# Mutating a minibinder against a DUF952 protein

The target, a DUF952 domain-containing protein from Acidimicrobiia: MPGNLYHAAIPEEWERARIAGSYTVSTRERSLDDEGFIHCSYHHQVEQVANNFYADLPDLMLLEIDPTQLNVAVLDENLDGGDERFPHVYGPVPLHAIVAASPWIRSPDGRYVLDAGD

The starting minibinder, 91 residues long: MLRPGEAVNLPQELEPGRYLVLRVAPEPPKMPGYIEVPDEDAEPYRVFARIYDEDDPDEIVVEYDEEELRALREALRELAERYRRYLRRRR

Folding the sequences together gives this model.
Amino acid sequence: MPGNLYHAAIPEEWERARIAGSYTVSTRERSLDDEGFIHCSYHHQVEQVANNFYADLPDLMLLEIDPTQLNVAVLDENLDGGDERFPHVYGPVPLHAIVAASPWIRSPDGRYVLDAGD
Amino acid sequence: MLRPGEAVNLPQELEPGRYLVLRVAPEPPKMPGYIEVPDEDAEPYRVFARIYDEDDPDEIVVEYDEEELRALREALRELAERYRRYLRRRR
Repeated sequence: MPGNLYHAAIPEEWERARIAGSYTVSTRERSLDDEGFIHCSYHHQVEQVANNFYADLPDLMLLEIDPTQLNVAVLDENLDGGDERFPHVYGPVPLHAIVAASPWIRSPDGRYVLDAGD
Repeated sequence: MLRPGEAVNLPQELEPGRYLVLRVAPEPPKMPGYIEVPDEDAEPYRVFARIYDEDDPDEIVVEYDEEELRALREALRELAERYRRYLRRRR
């Protein structure tokens, strides 16, 4: 598995996960139990996901997940018929697998942009 | 309790990089490769199965060989046990 996985999280959901000990949100308003897996992204995909699904929110938490710390399957799938495969995590993400959680603020023009100079 | 739209997926590894994935849902998945598996214990939800292969993620398998069928039966037993426990905790 090359590289870490990324997930755009709603800050309130991230806060609840920190208290619960694991992260179980698939997309906004759909849990792991609802979907059966957590929708994640490779690095080059996460900006488009944020803008496609979260542009109305002023801020997010960008989660970085080390897949070698997961004990559940990560499947590289194209389940919606689009042009790309996305990594799907088929179980809860324990906090120790989340190696970074960074505030991600929508720019003044209403778009999420990853900084190239992080 | 399970609510409308809730689903459960249970991947079971057949061999390194190849999985049998069960999905319990009220409606069929909107992508190819899932077959419906009769399971009276799942009502009102339905059970679907798919084979996933890391070397060919777009592969569609609709006829299962003996090993895959054995894994499916085993996964269904595990699903039934998890589903009964889940319903008890949610009721």

The target site combines Arg30 and the acidic helical stretch Asp33 to Glu35 with a strand running from Val74 to Glu77. Nearby loops supply Phe37, Ala73, Leu79, Arg85 and Tyr90.

All structures and binding effects described here are computed, and none has been measured. Each mutant changes one binder residue and is compared with the template, meaning the best design so far.

## 1. Tyr52Gln

Tyr52, on the binder's third strand, rests against target Leu75, Asp76 and Glu77 and hydrogen-bonds to the Asp76 backbone. With glutamine here, predicted affinity decreases. The mutant has no reliable binding pose, but glutamine probably cannot cover the target strand as a broad ring does.

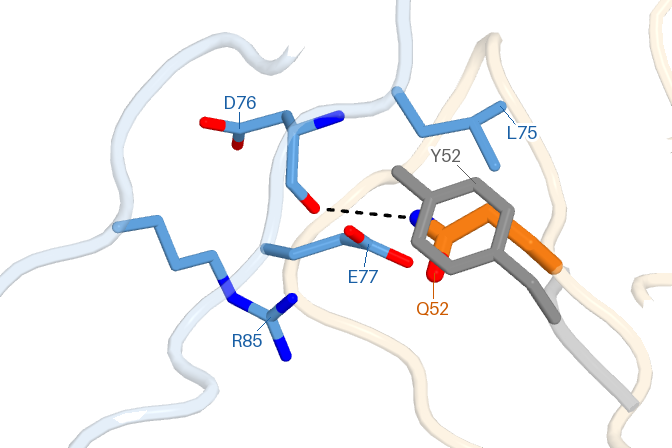
Tyr52Gln near target Leu75, Asp76, Glu77 and Arg85, with the old side chain gray, the new one orange and target residues blue. The close-ups each come from a single predicted structure, whose polar contacts are dashed; the discussion ignores those that don't recur across predictions.

## 2. Pro11Ala

Pro11, on the first strand, touches target Ala73 and Tyr90. The alanine mutant is predicted to bind much more tightly and becomes the template. Ala11 touches only Tyr90, while binder Ala7 gains a backbone hydrogen bond to target Arg30. Alanine is smaller and suits a strand better than proline, which may let this segment settle against the target.

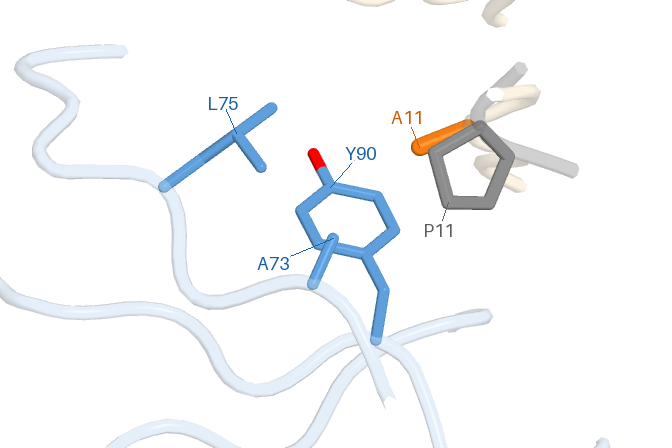
Pro11Ala with target Ala73, Leu75 and Tyr90.

## 3. Asn9Pro

Asn9, also on the first strand, lies against target Phe37 and hydrogen-bonds to the Glu35 backbone through both its backbone and its side chain. Proline is computed to be strongly unfavorable. It touches only target Gly36, and binder Glu6 and Ala7 let go of target Arg30. Lacking both a backbone NH and a side-chain amide, proline probably unfastens this stretch.

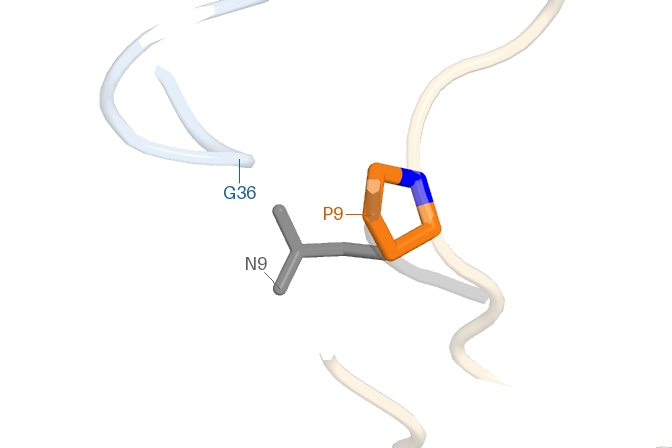
Asn9Pro near target Gly36, with the old binder laid onto the new pose.

## 4. Ala11Glu

The methyl group of Ala11 sits against target Tyr90. Glutamate makes a far poorer predicted binder, with no dependable pose. A long, charged side chain is probably hard to accommodate in this snug, largely nonpolar spot.

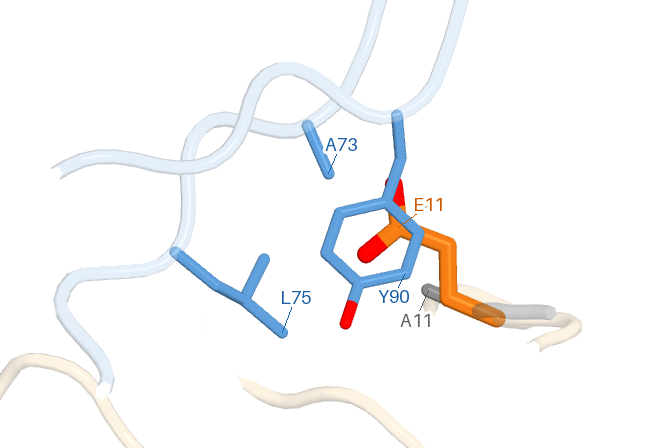
Ala11Glu laid onto the template's pose, with target Ala73, Leu75 and Tyr90.

## 5. Asn9Met

Methionine replaces the amide that binder Asn9 offers to the target Glu35 backbone. The mutant is inferior by the score. Met9 keeps the backbone pairing and the Phe37 contact, and reaches target Leu79, but loses the side-chain hydrogen bond. Extra nonpolar contact apparently does not repay that loss.

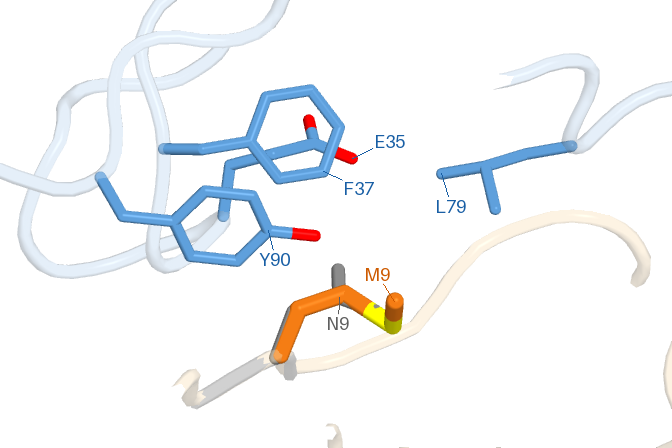
Asn9Met with target Glu35, Phe37, Leu79 and Tyr90.

## 6. Pro57Ser

Pro57, in a binder loop, leans on target Arg85. Predicted affinity decreases sharply with serine, even though Ser57 hydrogen-bonds to Arg85 through both backbone and side chain. The contacts do not readily explain this; proline may matter for stiffening the loop.

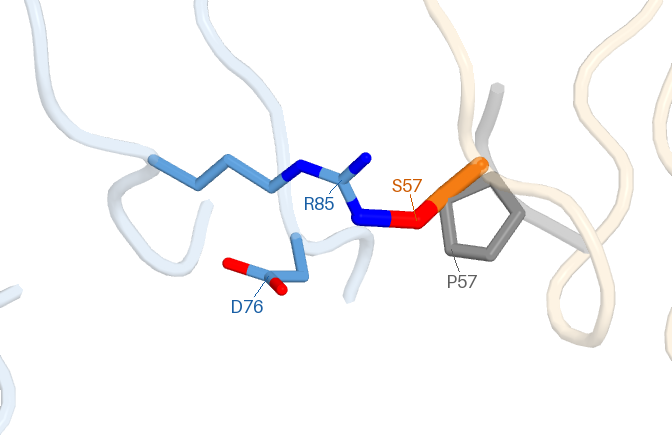
Pro57Ser with target Asp76 and Arg85.

## 7. Arg23Ala

Arg23, on the second strand, only grazes target Leu79. Shortening it to alanine leaves predicted affinity essentially unchanged, and the template stays. Ala23 makes no lasting contact, suggesting that the arginine contributes little in this template.

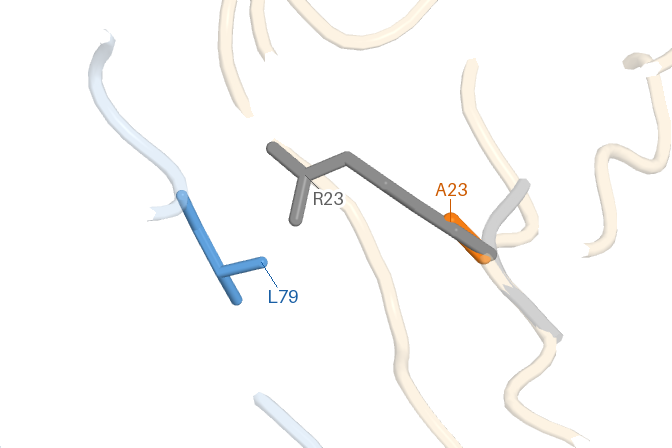
Arg23Ala with target Leu79.

## 8. Arg50Phe

Arg50, on the third strand, is only in glancing contact with target Glu77 in this template. The phenylalanine mutant is predicted to bind far more weakly, and its placement becomes uncertain. So light a contact hardly explains this, though a large hydrophobic ring may be ill suited beside a carboxylate.

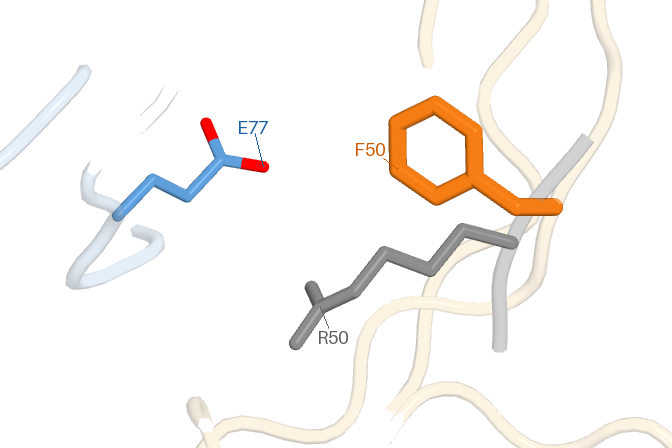
Arg50Phe laid onto the template's pose, with target Glu77.

## 9. Arg90Leu

Near the binder's C-terminus, Arg90 forms a salt bridge with target Asp34 but also approaches the positively charged target Arg30. Leucine is computed to be neutral and is not adopted. It makes no stable contact, so the lost attraction and the relieved repulsion may cancel.

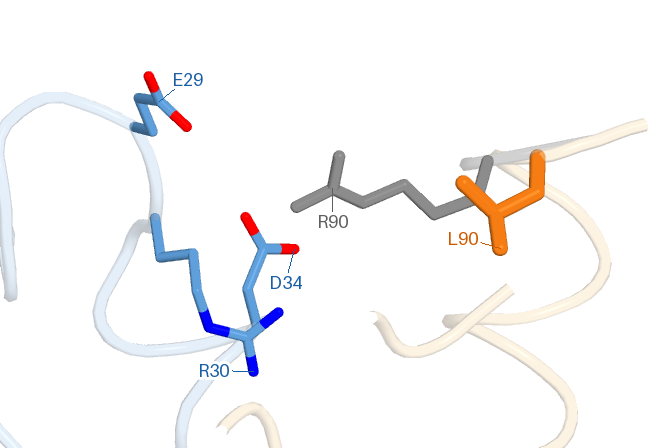
Arg90Leu with target Glu29, Arg30 and Asp34.

## 10. Tyr45Glu

Tyr45 lies in a binder loop and has no persistent contact with the target. The glutamate mutant is superior by the score and becomes the template, alongside Ala11. Glu45 does not engage the target either. Elsewhere, binder Met31 gains contact with target Asn78 and binder Pro57 leaves target Arg85. The benefit appears indirect, and these shifts do not establish its cause.

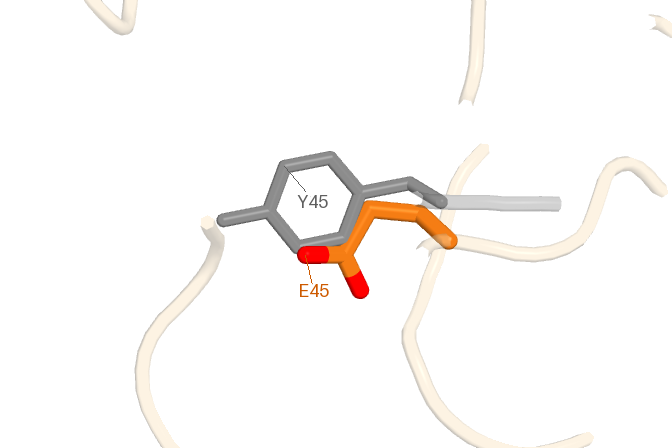
Tyr45Glu, with no target residue close enough to be drawn.

## 11. Tyr86Arg

Tyr86, on the binder's helix, hydrogen-bonds to target Arg30 and lies against Arg30 and Asp34. Arginine is computed to be unfavorable. It turns to target Asp33 and Asp34, while binder Arg89 loses its contacts with both. The new arginine seems to displace its neighbor while giving up the hold on Arg30.

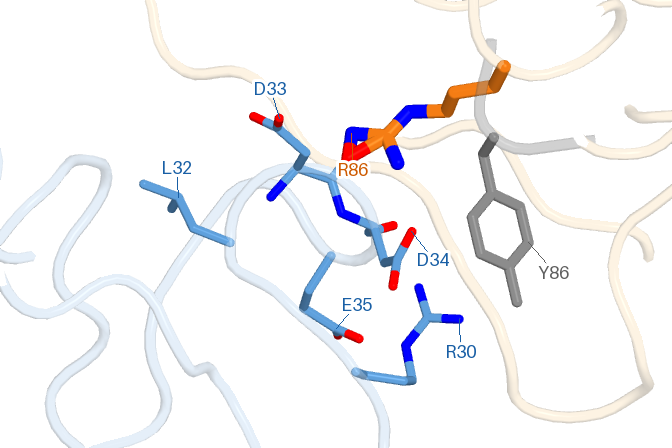
Tyr86Arg with target Arg30, Leu32, Asp33, Asp34 and Glu35.

## 12. Ala11Thr

Threonine adds a hydroxyl and a methyl where binder Ala11 meets target Tyr90. Predicted affinity decreases greatly. The Tyr90 contact survives, but binder Glu6 loses its salt bridge to target Arg30. Even a small branched side chain may be enough to push the strand out of place.

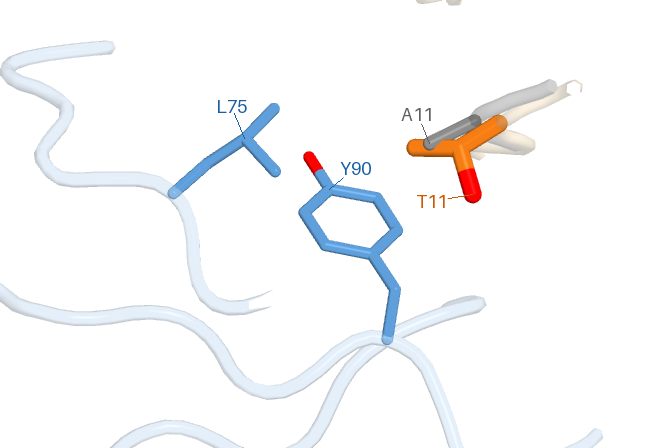
Ala11Thr with target Leu75 and Tyr90.

## 13. Tyr19Gln

Tyr19, on the second strand, covers target Ala73 and Leu75. The glutamine mutant is a much poorer predicted binder. Gln19 finds no regular partner, the pose shifts, and binder Lys30 and Met31 lose their contacts with the target's Asn78 to Asp80 loop. The ring probably helps set the whole binder's orientation.

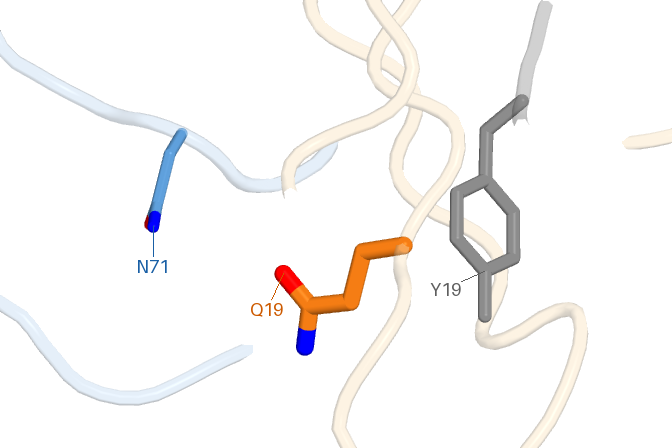
Tyr19Gln near target Asn71, with the old binder laid onto the new pose.

## 14. Ala11Tyr

Here an aromatic ring replaces the Ala11 methyl beside target Tyr90. The mutant is far inferior by the score. Tyr11 touches target Ala73 and Tyr90 and hydrogen-bonds to the Ala73 backbone, yet binder Asn9 loses its backbone pairing with target Glu35. The bulk likely pries the strand away, so the added contacts come at a neighbor's expense.

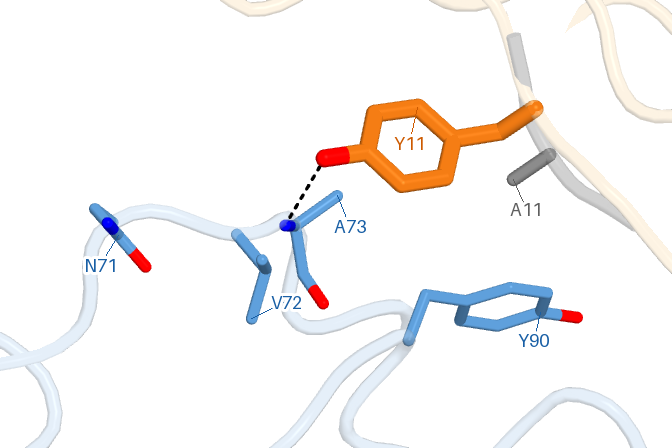
Ala11Tyr with target Asn71, Val72, Ala73 and Tyr90.

## 15. Arg50His

Histidine takes the place of binder Arg50, which just brushes target Glu77. Predicted affinity holds about level, and the template is retained. His50 makes no sustained contact, so arginine appears dispensable. Since histidine is tolerated and phenylalanine is not, polarity may matter more than charge.

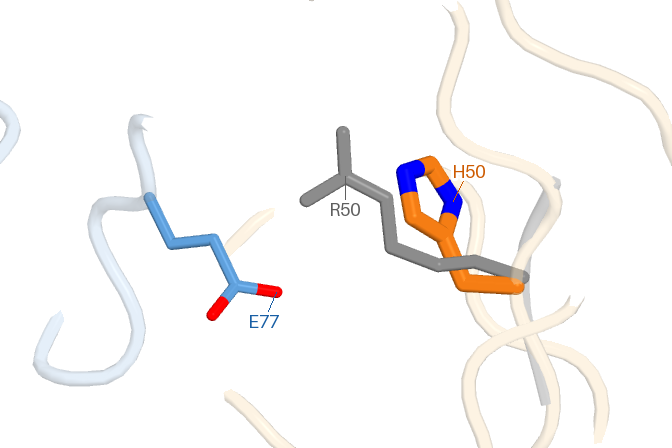
Arg50His with target Glu77.

## 16. Arg89Lys

Arg89, on the helix, forms a salt bridge with target Asp34, touches Asp33 and hydrogen-bonds to its backbone. The lysine mutant is an equivalent predicted binder and is not carried forward. It keeps only the salt bridge, suggesting that positive charge does most of the work.

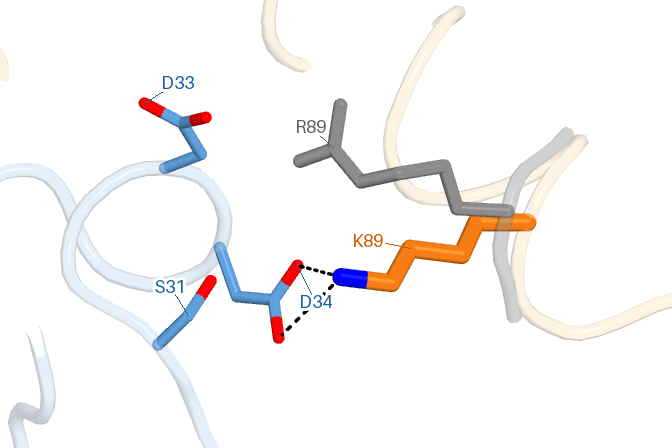
Arg89Lys with target Ser31, Asp33 and Asp34.

## 17. Asp58Gln

Asp58, in a binder loop, forms a salt bridge with target Arg85. Glutamine makes no clear difference to the score, so aspartate stays. Gln58 hydrogen-bonds to the same arginine, and a neutral polar partner seems sufficient here.

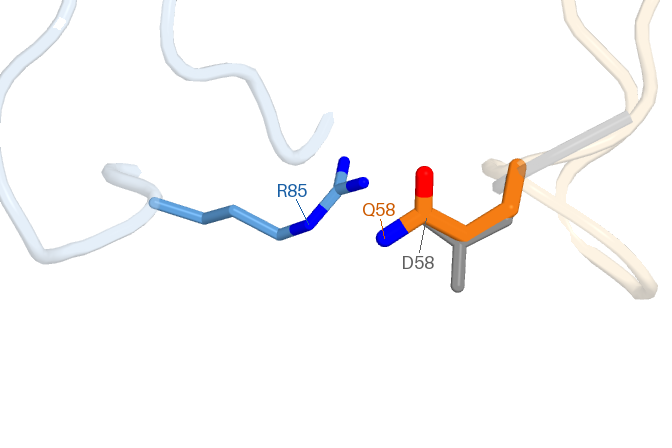
Asp58Gln with target Arg85.

## 18. Met31Glu

Met31, in another binder loop, rests on target Asn78 and Leu79. With glutamate, predicted affinity increases, and this mutant becomes the template. Glu31 touches target Glu77, hydrogen-bonds to the Asn78 backbone through both backbone and side chain, and forms a salt bridge with Arg85. These directional bonds probably outweigh the packing lost, including that of binder Tyr19 against target Leu75.

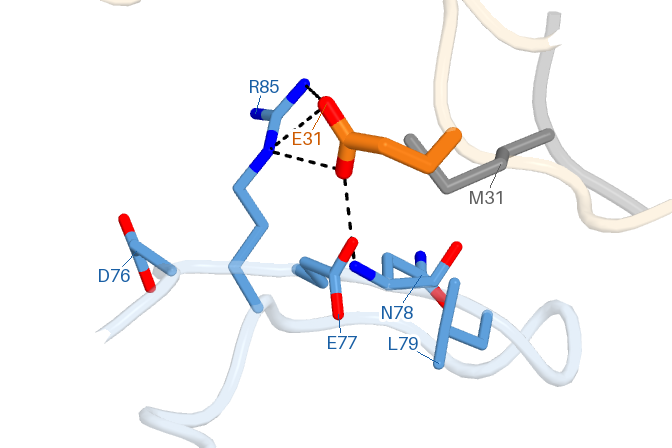
Met31Glu with target Asp76, Glu77, Asn78, Leu79 and Arg85.

## 19. Tyr19Glu

Binder Tyr19 now touches only target Ala73. Replacing it with glutamate is computed to be highly unfavorable, and no trustworthy pose emerges. Like glutamine, glutamate probably offers too little nonpolar surface for this patch.

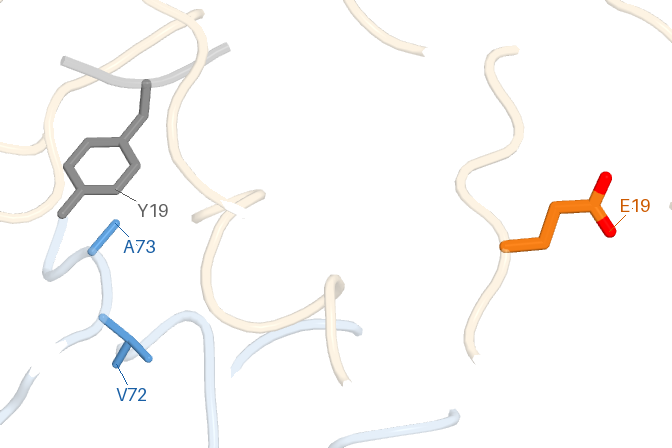
Tyr19Glu laid onto the template's pose, with target Val72 and Ala73.

## The resulting design

The best design overall carries Pro11Ala, Met31Glu and Tyr45Glu: MLRPGEAVNLAQELEPGRYLVLRVAPEPPKEPGYIEVPDEDAEPERVFARIYDEDDPDEIVVEYDEEELRALREALRELAERYRRYLRRRR

It is predicted to bind much more tightly than the starting minibinder, and its interface is modelled with confidence.

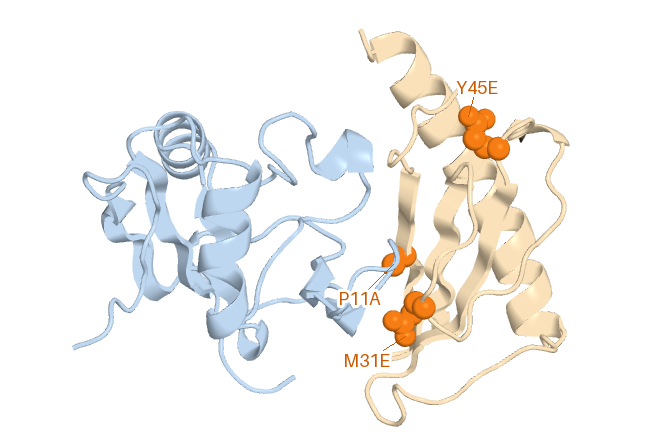
The final complex, with the target pale blue, the binder pale orange and the side chains that differ from the start as orange spheres.

## What this target wants

The predictions favor a closely fitted first strand, with asparagine at binder position 9 bonding to the target Glu35 backbone and alanine at 11 against target Tyr90. They favor tyrosines at binder positions 19, 52 and 86, facing target Ala73, Leu75 and Arg30 respectively. Glutamate suits position 31, where it engages target Asn78 and Arg85, and either arginine or lysine at 89 serves target Asp34. Proline at 57 and glutamate at 45 are also preferred, for less certain reasons.

Binder positions 23, 58 and 90 tolerate the replacements tried, and 50 accepts histidine. The predictions argue against anything larger than alanine at 11, proline or methionine at 9, phenylalanine at 50, and flexible polar side chains in place of the interface tyrosines. A new contact is worth little if it disturbs those already holding the binder in place.